Client: My target is a putative bacterial 4-hydroxy-4-methyl-2-oxoglutarate aldolase, or possibly one domain of it: MQEIIEGLKRFDTATVFNALVLKLGLPNEEYTDHTIRCLLPELGSAVGFAVTAQVTTNDADGSGLEWLDYYAYLESQPGPLLAVLQDVDSRPGRGASFGDGMARVHRRLGVAGVLVEGTVRDLAGIGQVGLPVWALGTVPGHGVFRVIGFGGPVRVGQLTIHPGDLLMADGDGCVRIPVEQAADVLRLAGEVRAKEQAIFDFYAAPDFSVARMRAQTR

My starting binder is a nanobody, numbered sequentially along its chain: QVQLVESGGSLVQPGGSLRLSCAASGRTRGIVGMGWFRQAPGKEREFVAAIVWYSGRTNYADSAKGRFTLSRDNTKNTVYLQMNSLKPDDTAVYYCAAQLFYTGSGSAEAYDYWGQGTQVTVSS

Predicted complex (target, then binder):
């Protein structure tokens, strides 16, 4: 599995998605929608297994959970990890769900990246930690901010993520890769790259024309 | 699939003590919380105590606070309910339960797996 994860990092999510289409067909919506943005693109991509939490920003907390309960959960999970936090506050995004203090703890617990259905703050500090983040956006403040659940399904954009899902994220967003298909998806990603290179070489040829392009697709 | 097996239920006198055990087996890796419920004759099943599996932190129903202690042994996938100062009102079938998603709820609907129960009887 680790060799497959390292191999996937050599590709982008668009190429991996095309490999998923070759394996599983269309339609395929196993990726985040446009609302989830890569906030630190200079840090590159992340590949890992999902660990999940639900958080609130200012709603009353009836759960009795503490942040240390969530961190104990993260520490117990085999990595590499992608942490996935869903802000389930009655007004999602009104305060940050992730910041640079949390980034330090997550990094120390083996988290390779964080997806947030919500907002984050302190991007400069998160960037210094070297922890890539995907979110709806940023706000400067936080609320009371509580973890209210972990280890279950969470939603990030259009994608519902379960604990243990294999995820890959880069500048375009996050795609889910079925774990049982990951070796085939990696192999097919290599084939997609090779076929695309051949097509791009055709587009760059001095004799390129739309007529030649149409003849090629026949 | 997770299987839960309770043990330790018996007859005790008022003021006595009893220790219940619950062993989990099967696909236990996904368990994030465990708890105890009880059901007395003619009553609905009620929450007693829960433990966050990875941190060991516990919470208790008001009826159990100060008298019952929930603990775990991660090496055996087992939780224990130590019940002290037992009262006749504690007479019930005690059920072990496990959660795949910990929400802190004392509701039975939050629990995904259940044991078959162990009888506790407190009488003179």
């Amino acid at each position: 599995m680790q060799e497959i994860i390292e191999g996937l990092k050599r590709f982008d999510t668009a190429t991996v998605f095309n490999a998923l289409v070759l394996k599983l067909g269309l339609p395929n919506e196993e990726y985040t929608d446009h609302t989830i943005r890569c906030l630190l693109p200079e840090l590159g991509s992340a590949v890992g297994f999902a660990v999940t939490a639900q958080v609130t920003t200012n709603d009353a907390d009836g759960s009795g959970l503490e942040w240390l309960d969530y961190y104990a959960y993260l520490e117990s999970q085999p990595g590499p990890l992608l942490a996935v936090l869903q802000d389930v506050d009655s007004r999602p995004g009104r305060g940050a769900s992730f910041g640079d203090g949390m980034a330090r703890v997550h990094r120390r617990l083996g988290v390779a990246g964080v997806l947030v259905e919500g907002t984050v703050r302190d991007l400069a500090g998160i960037g210094q930690v070297g922890l890539p983040v995907w979110a709806l956006g940023t706000v400067p403040g936080h609320g009371v901010f509580r973890v209210i659940g972990f280890g279950g399904p969470v939603r990030v954009g259009q994608l519902t993520i379960h604990p243990g899902d294999l995820l890959m994220a880069d500048g375009d967003g996050c795609v889910r890769i079925p774990v049982e298909q990951a070796a085939d998806v990696l192999r097919l990603a290599g084939e997609v790259r090779a076929k695309e290179q051949a097509i791009f070489d055709f587009y760059a040829a001095p004799d390129f024309s739309v007529a030649r392009m149409r003849a090629q697709t026949r | 699939q997770v299987q839960l097996v309770e043990s330790g239920g018996s007859l005790v006198q008022p003021g006595g003590s009893l220790r219940l055990s619950c062993a989990a087996s099967g696909r236990t890796r996904g368990i994030v919380g465990m708890g105890w419920f009880r059901q007395a004759p003619g009553k609905e099943r009620e929450f007693v105590a829960a433990i966050v599996w990875y941190s060991g932190r516990t919470n208790y129903a008001d009826s159990a606070k100060g008298r019952f202690t929930l603990s775990r042994d991660n090496t055996k996938n087992t939780v224990y309910l130590q019940m002290n100062s037992l009262k006749p009102d504690d007479t019930a079938v005690y059920y072990c339960a496990a959660q795949l998603f910990y929400t802190g709820s004392g509701s039975a609907e939050a629990y995904d797996y259940w044991g078959q129960g162990t009888q506790v009887t407190v009488s003179s």

Where does it sit?

Consultant: Against a helical stretch of the target from L68 to S76, the loop from G62 to E66, and strand residues Q54 and I148 to F150, with G151 and G152 just beyond. Every structure and binding outcome here is computed, not measured.

Client: Binder Y54 rests on target A72, Y73 and S76 and hydrogen-bonds to Q77. Binder Y102 contacts L65 and pairs backbones with F150, while G104 grazes S63. Is binding lower or higher after Y54F+Y102P+G104R?

Consultant: Much lower, by prediction, with no reliable pose. Proline lacks a backbone NH and could disrupt the pairing with F150, but the three mutations cannot be separated.

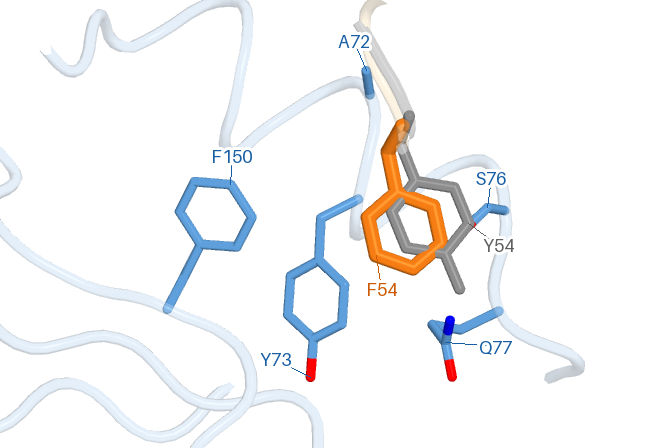
Y54F near target A72, Y73, S76, Q77 and F150, with the old side chain gray, the new one orange and target residues blue. Dashes in these pictures mark polar contacts in a single prediction; the text follows the consensus of the predictions, so the two can differ.

Client: Binder F101 lies against target Q54 and G149 to G152. What is the expected outcome of Y54L+F101H, which also replaces that helix-facing tyrosine?

Consultant: Likely severely impaired, and the mutant finds no convincing placement. A smaller, more polar histidine may cover the glycine-rich surface poorly, though leucine could share the blame.

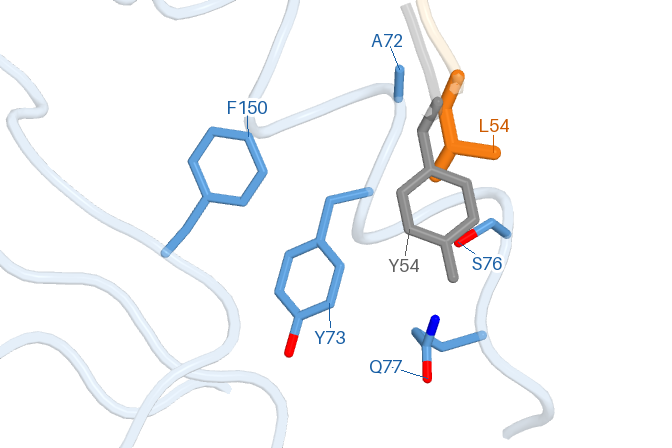
Y54L beside target A72, Y73, S76, Q77 and F150.

Client: Binder S55 hydrogen-bonds to target D69, and T103 brushes S63 and I148. Characterise Y54Q+S55N+Y102I+T103S, which also changes both contacting tyrosines.

Consultant: Strongly unfavourable in the prediction, with no dependable complex. Losing two rings while altering a partner of D69 may disturb too much at once.

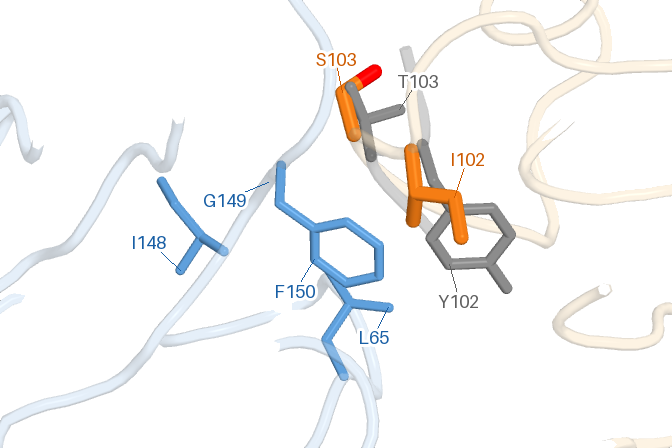
Y102I and T103S with target L65, I148, G149 and F150.

Client: Binder V32 and V52 both touch target F150, and V52 also meets D69. Binder R57 forms a salt bridge with D69, lies along E66 and hydrogen-bonds to the G64 backbone. Does V32A+V52I+Y54F+R57S lower or raise binding?

Consultant: Predicted binding falls sharply, and the pose is uncertain. Serine has neither the reach nor the charge of arginine, a plausible but unisolated cause.

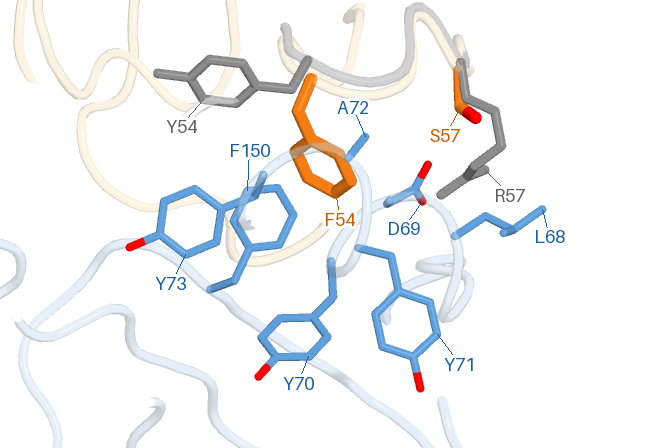
Y54F and R57S overlaid on the reference pose, with target L68 to Y73 and F150.

Client: What should I expect from R29I+S55Y? Binder R29 has no stable contact, while S55 sits against target D69.

Consultant: Binding is likely far weaker than the reference, without a trustworthy pose. Tyrosine may be too bulky where serine fits beside the aspartate, although R29I could affect the loop indirectly.

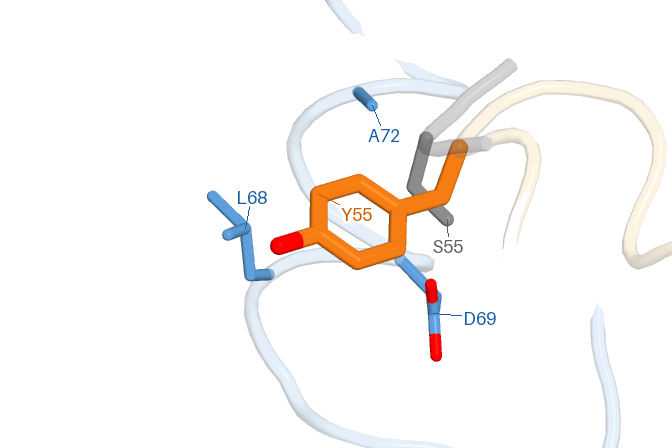
S55Y near target L68, D69 and A72.

Client: How would you characterise R57Y+L100Q? It replaces the binder's bridge to D69 and a leucine that skims target G151 and G152.

Consultant: Very unfavourable as modelled, with no settled arrangement. Since L100 contributes little contact, I suspect the loss of positive charge beside E66 and D69.

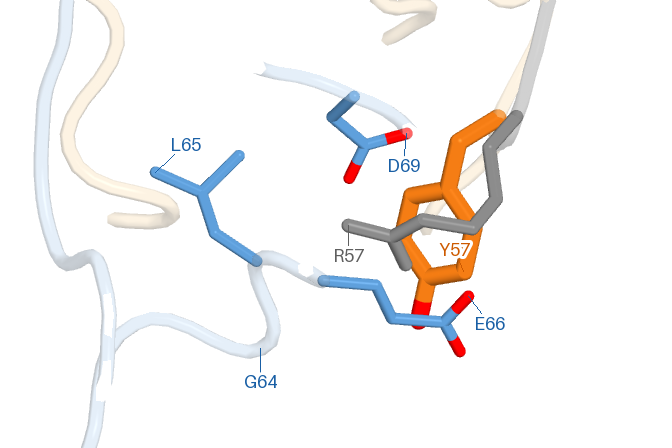
R57Y overlaid on the reference pose, with target G64, L65, E66 and D69.

Client: Is binding lower or higher with Y102K+T103Y? Binder Y102 contacts target L65 and F150, and T103 only grazes S63 and I148.

Consultant: Higher, by prediction, so this becomes the reference. K102 lightly touches Q54, I148 and G149, Y103 settles on G64 and L65, and F101 takes over the backbone bond to F150. Binder Y54 gains F150 but loses its Q77 bond, and V52 leaves F150. CDR3 seems to rearrange so that the neighbouring ring covers L65.

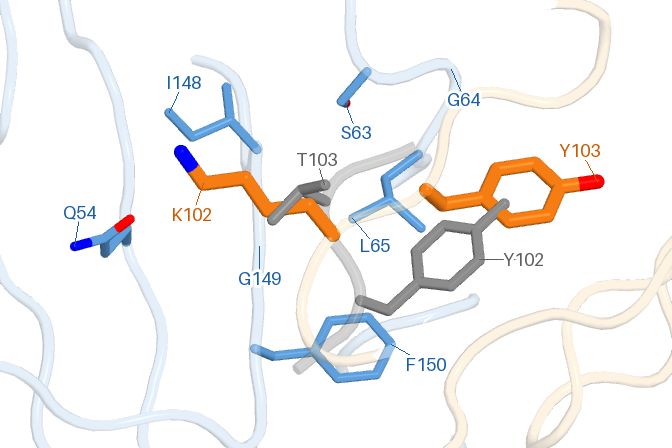
Y102K and T103Y with target Q54, S63 to L65 and I148 to F150.

Client: Binder Y54 now touches target A72, Y73, S76 and F150, while L100 and G106 have no lasting contacts. Report the expected outcome of Y54P+L100T+G106R.

Consultant: Likely impaired, so the reference stays. P54 keeps those contacts except S76, T100 brushes G151, and R106 finds no steady partner. The F101 backbone bond to F150 and the Y103 contact with L65 disappear, suggesting that CDR3 sits less well.

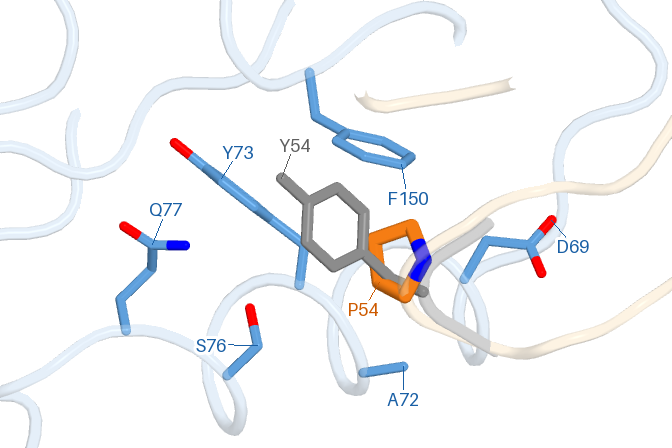
Y54P with target D69, A72, Y73, S76, Q77 and F150.

Client: Characterise V32L+Y54H+R57Q+K102Q. Binder V32 and Y54 share target F150, R57 now bridges both E66 and D69, and K102 grazes the strands.

Consultant: Strongly unfavourable in the model, with no credible pose. Neutral glutamine cannot keep those salt bridges, which fits the other R57 replacements, though each comes with additional mutations.

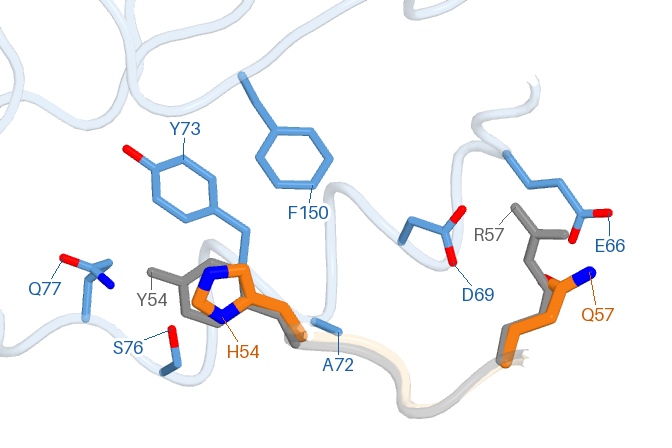
Y54H and R57Q overlaid on the reference pose, with target E66, D69, A72, Y73, S76, Q77 and F150.

Client: Binder V32 touches target F150, and Y103 covers G64 and L65. Lower or higher after V32L+Y103F?

Consultant: Neither; predicted binding is essentially the same, and the reference stands. L32 still meets F150 and F103 rests on S63 and L65, though the F101 backbone bond is lost. The tyrosine hydroxyl appears dispensable here.

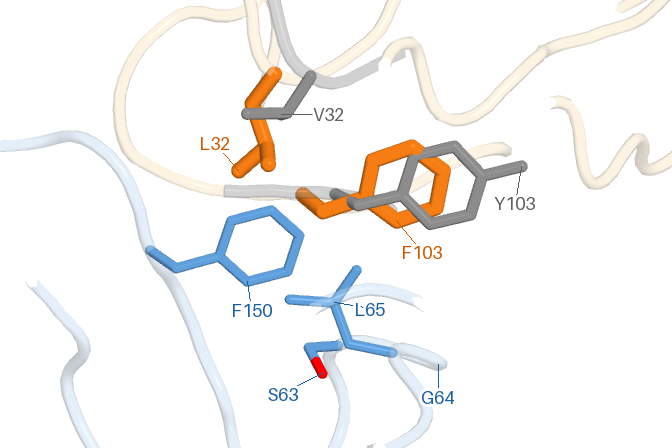
Y103F and V32L with target S63, G64, L65 and F150.

Client: What is expected of V32L+V52N, where the binder's valines contact target F150 and D69 respectively?

Consultant: Likely greatly impaired, with no reliable placement. V32L is tolerated alongside Y103F, so suspicion falls on V52N. A polar amide may suit this tucked-in position poorly.

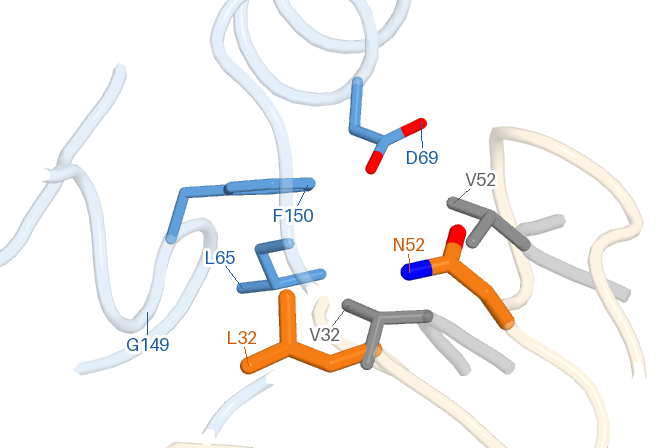
V32L and V52N with target L65, D69, G149 and F150.

Client: Characterise Y54P+L100T+Y111F. Of these binder residues, only Y54 has steady contacts, with the helix and F150.

Consultant: Favourable: predicted binding improves, making this the reference. P54 sits on A72, Y73 and F150, while T100 and F111 make no steady contact. Unlike the earlier proline mutant, it carries Y111F instead of G106R and preserves the CDR3 contacts. Direct contacts do not explain the gain.

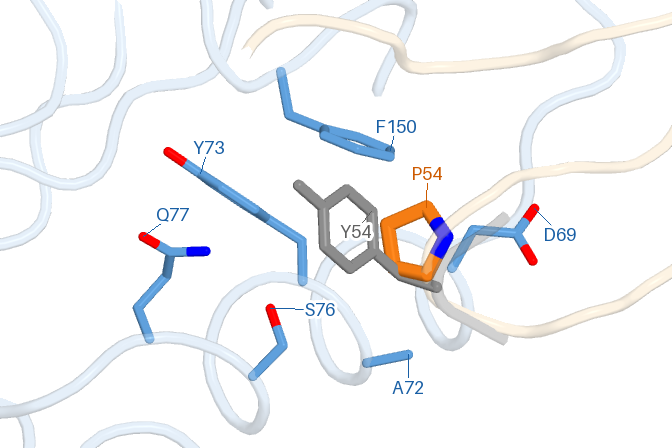
Y54P beside target D69, A72, Y73, S76, Q77 and F150.

Client: Binder P54 rests on target A72, Y73 and F150, and G104 skims G62 and S63. Is binding lower or higher after P54Y+G104D?

Consultant: Higher in the prediction, and both mutations carry forward. Y54 regains S76 and Y103 adds a backbone bond to G64, while V52 loses a contact with L65. D104 has no steady partner, but replacing glycine may stiffen the loop. Neither mutation can be credited alone.

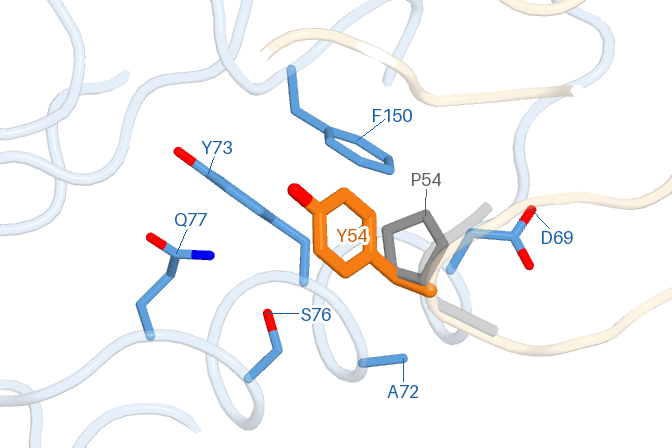
P54Y with target D69, A72, Y73, S76, Q77 and F150.

Client: Binder V32 touches target F150, Y54 spans the helix and F150, Y103 holds G64 and L65, and G106 is free. Report the expected outcome of V32N+Y54P+Y103T+G106R.

Consultant: Likely improved, so it becomes the reference. N32 reaches Y73 as well as F150, P54 gives up only S76, and V52 returns to F150. T103 just brushes L65, I148 and G149, and R106 has no steady contact. K102 leaves I148, lies on L65 and takes the F150 backbone bond from F101. Closer enclosure of F150 may explain the gain.

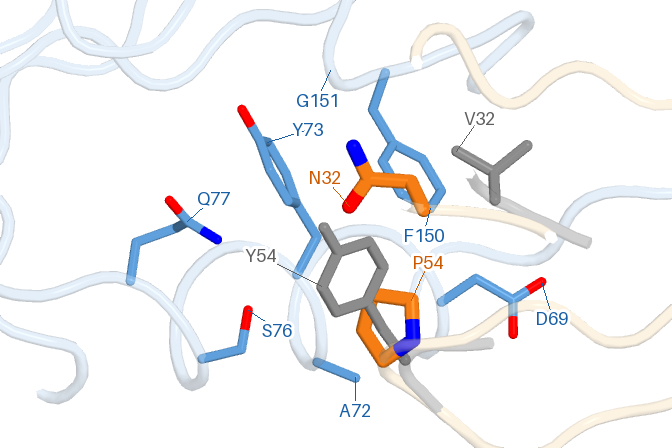
Y54P and V32N with target D69, A72, Y73, S76, Q77, F150 and G151.

Client: Which design is best overall?

Consultant: That last mutant, predicted to bind far better than the start, with a confident interface. It carries V32N+Y54P+L100T+Y102K+G104D+G106R+Y111F, and its D104 now rests on target S63 and G64, hydrogen-bonding to the G64 backbone. Its sequence is: QVQLVESGGSLVQPGGSLRLSCAASGRTRGINGMGWFRQAPGKEREFVAAIVWPSGRTNYADSAKGRFTLSRDNTKNTVYLQMNSLKPDDTAVYYCAAQTFKTDSRSAEAFDYWGQGTQVTVSS

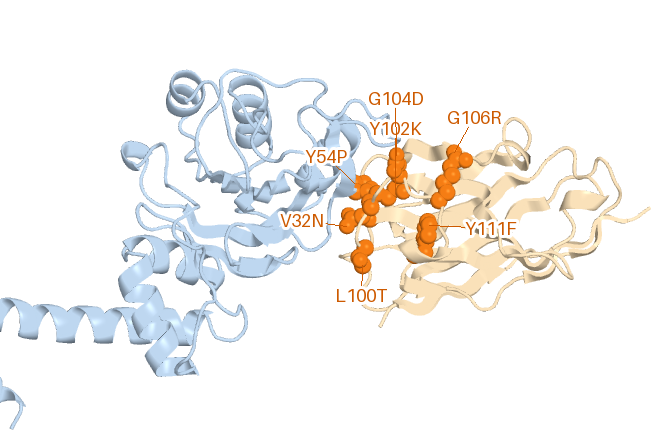
The whole final complex, with the target pale blue, the binder pale orange and side chains that differ from the start as orange spheres.

Client: So what does this target want from a binder?

Consultant: The predictions favour surrounding target F150 and Y73, using valine at binder position 52, proline or tyrosine at 54, and asparagine, valine or leucine at 32. They favour phenylalanine at 101 over the glycine-rich stretch, a CDR3 backbone bond to F150, and a ring or lysine's long chain at 102 or 103 covering L65. Target E66 and D69 suit arginine at 57 with a small serine at 55, and aspartate at 104 fits beside G64.

They argue against removing the charge at 57, adding bulk at 55, making 52 or 101 polar, or putting proline at 102. These cautions all come from combined mutations, so each remains an inference.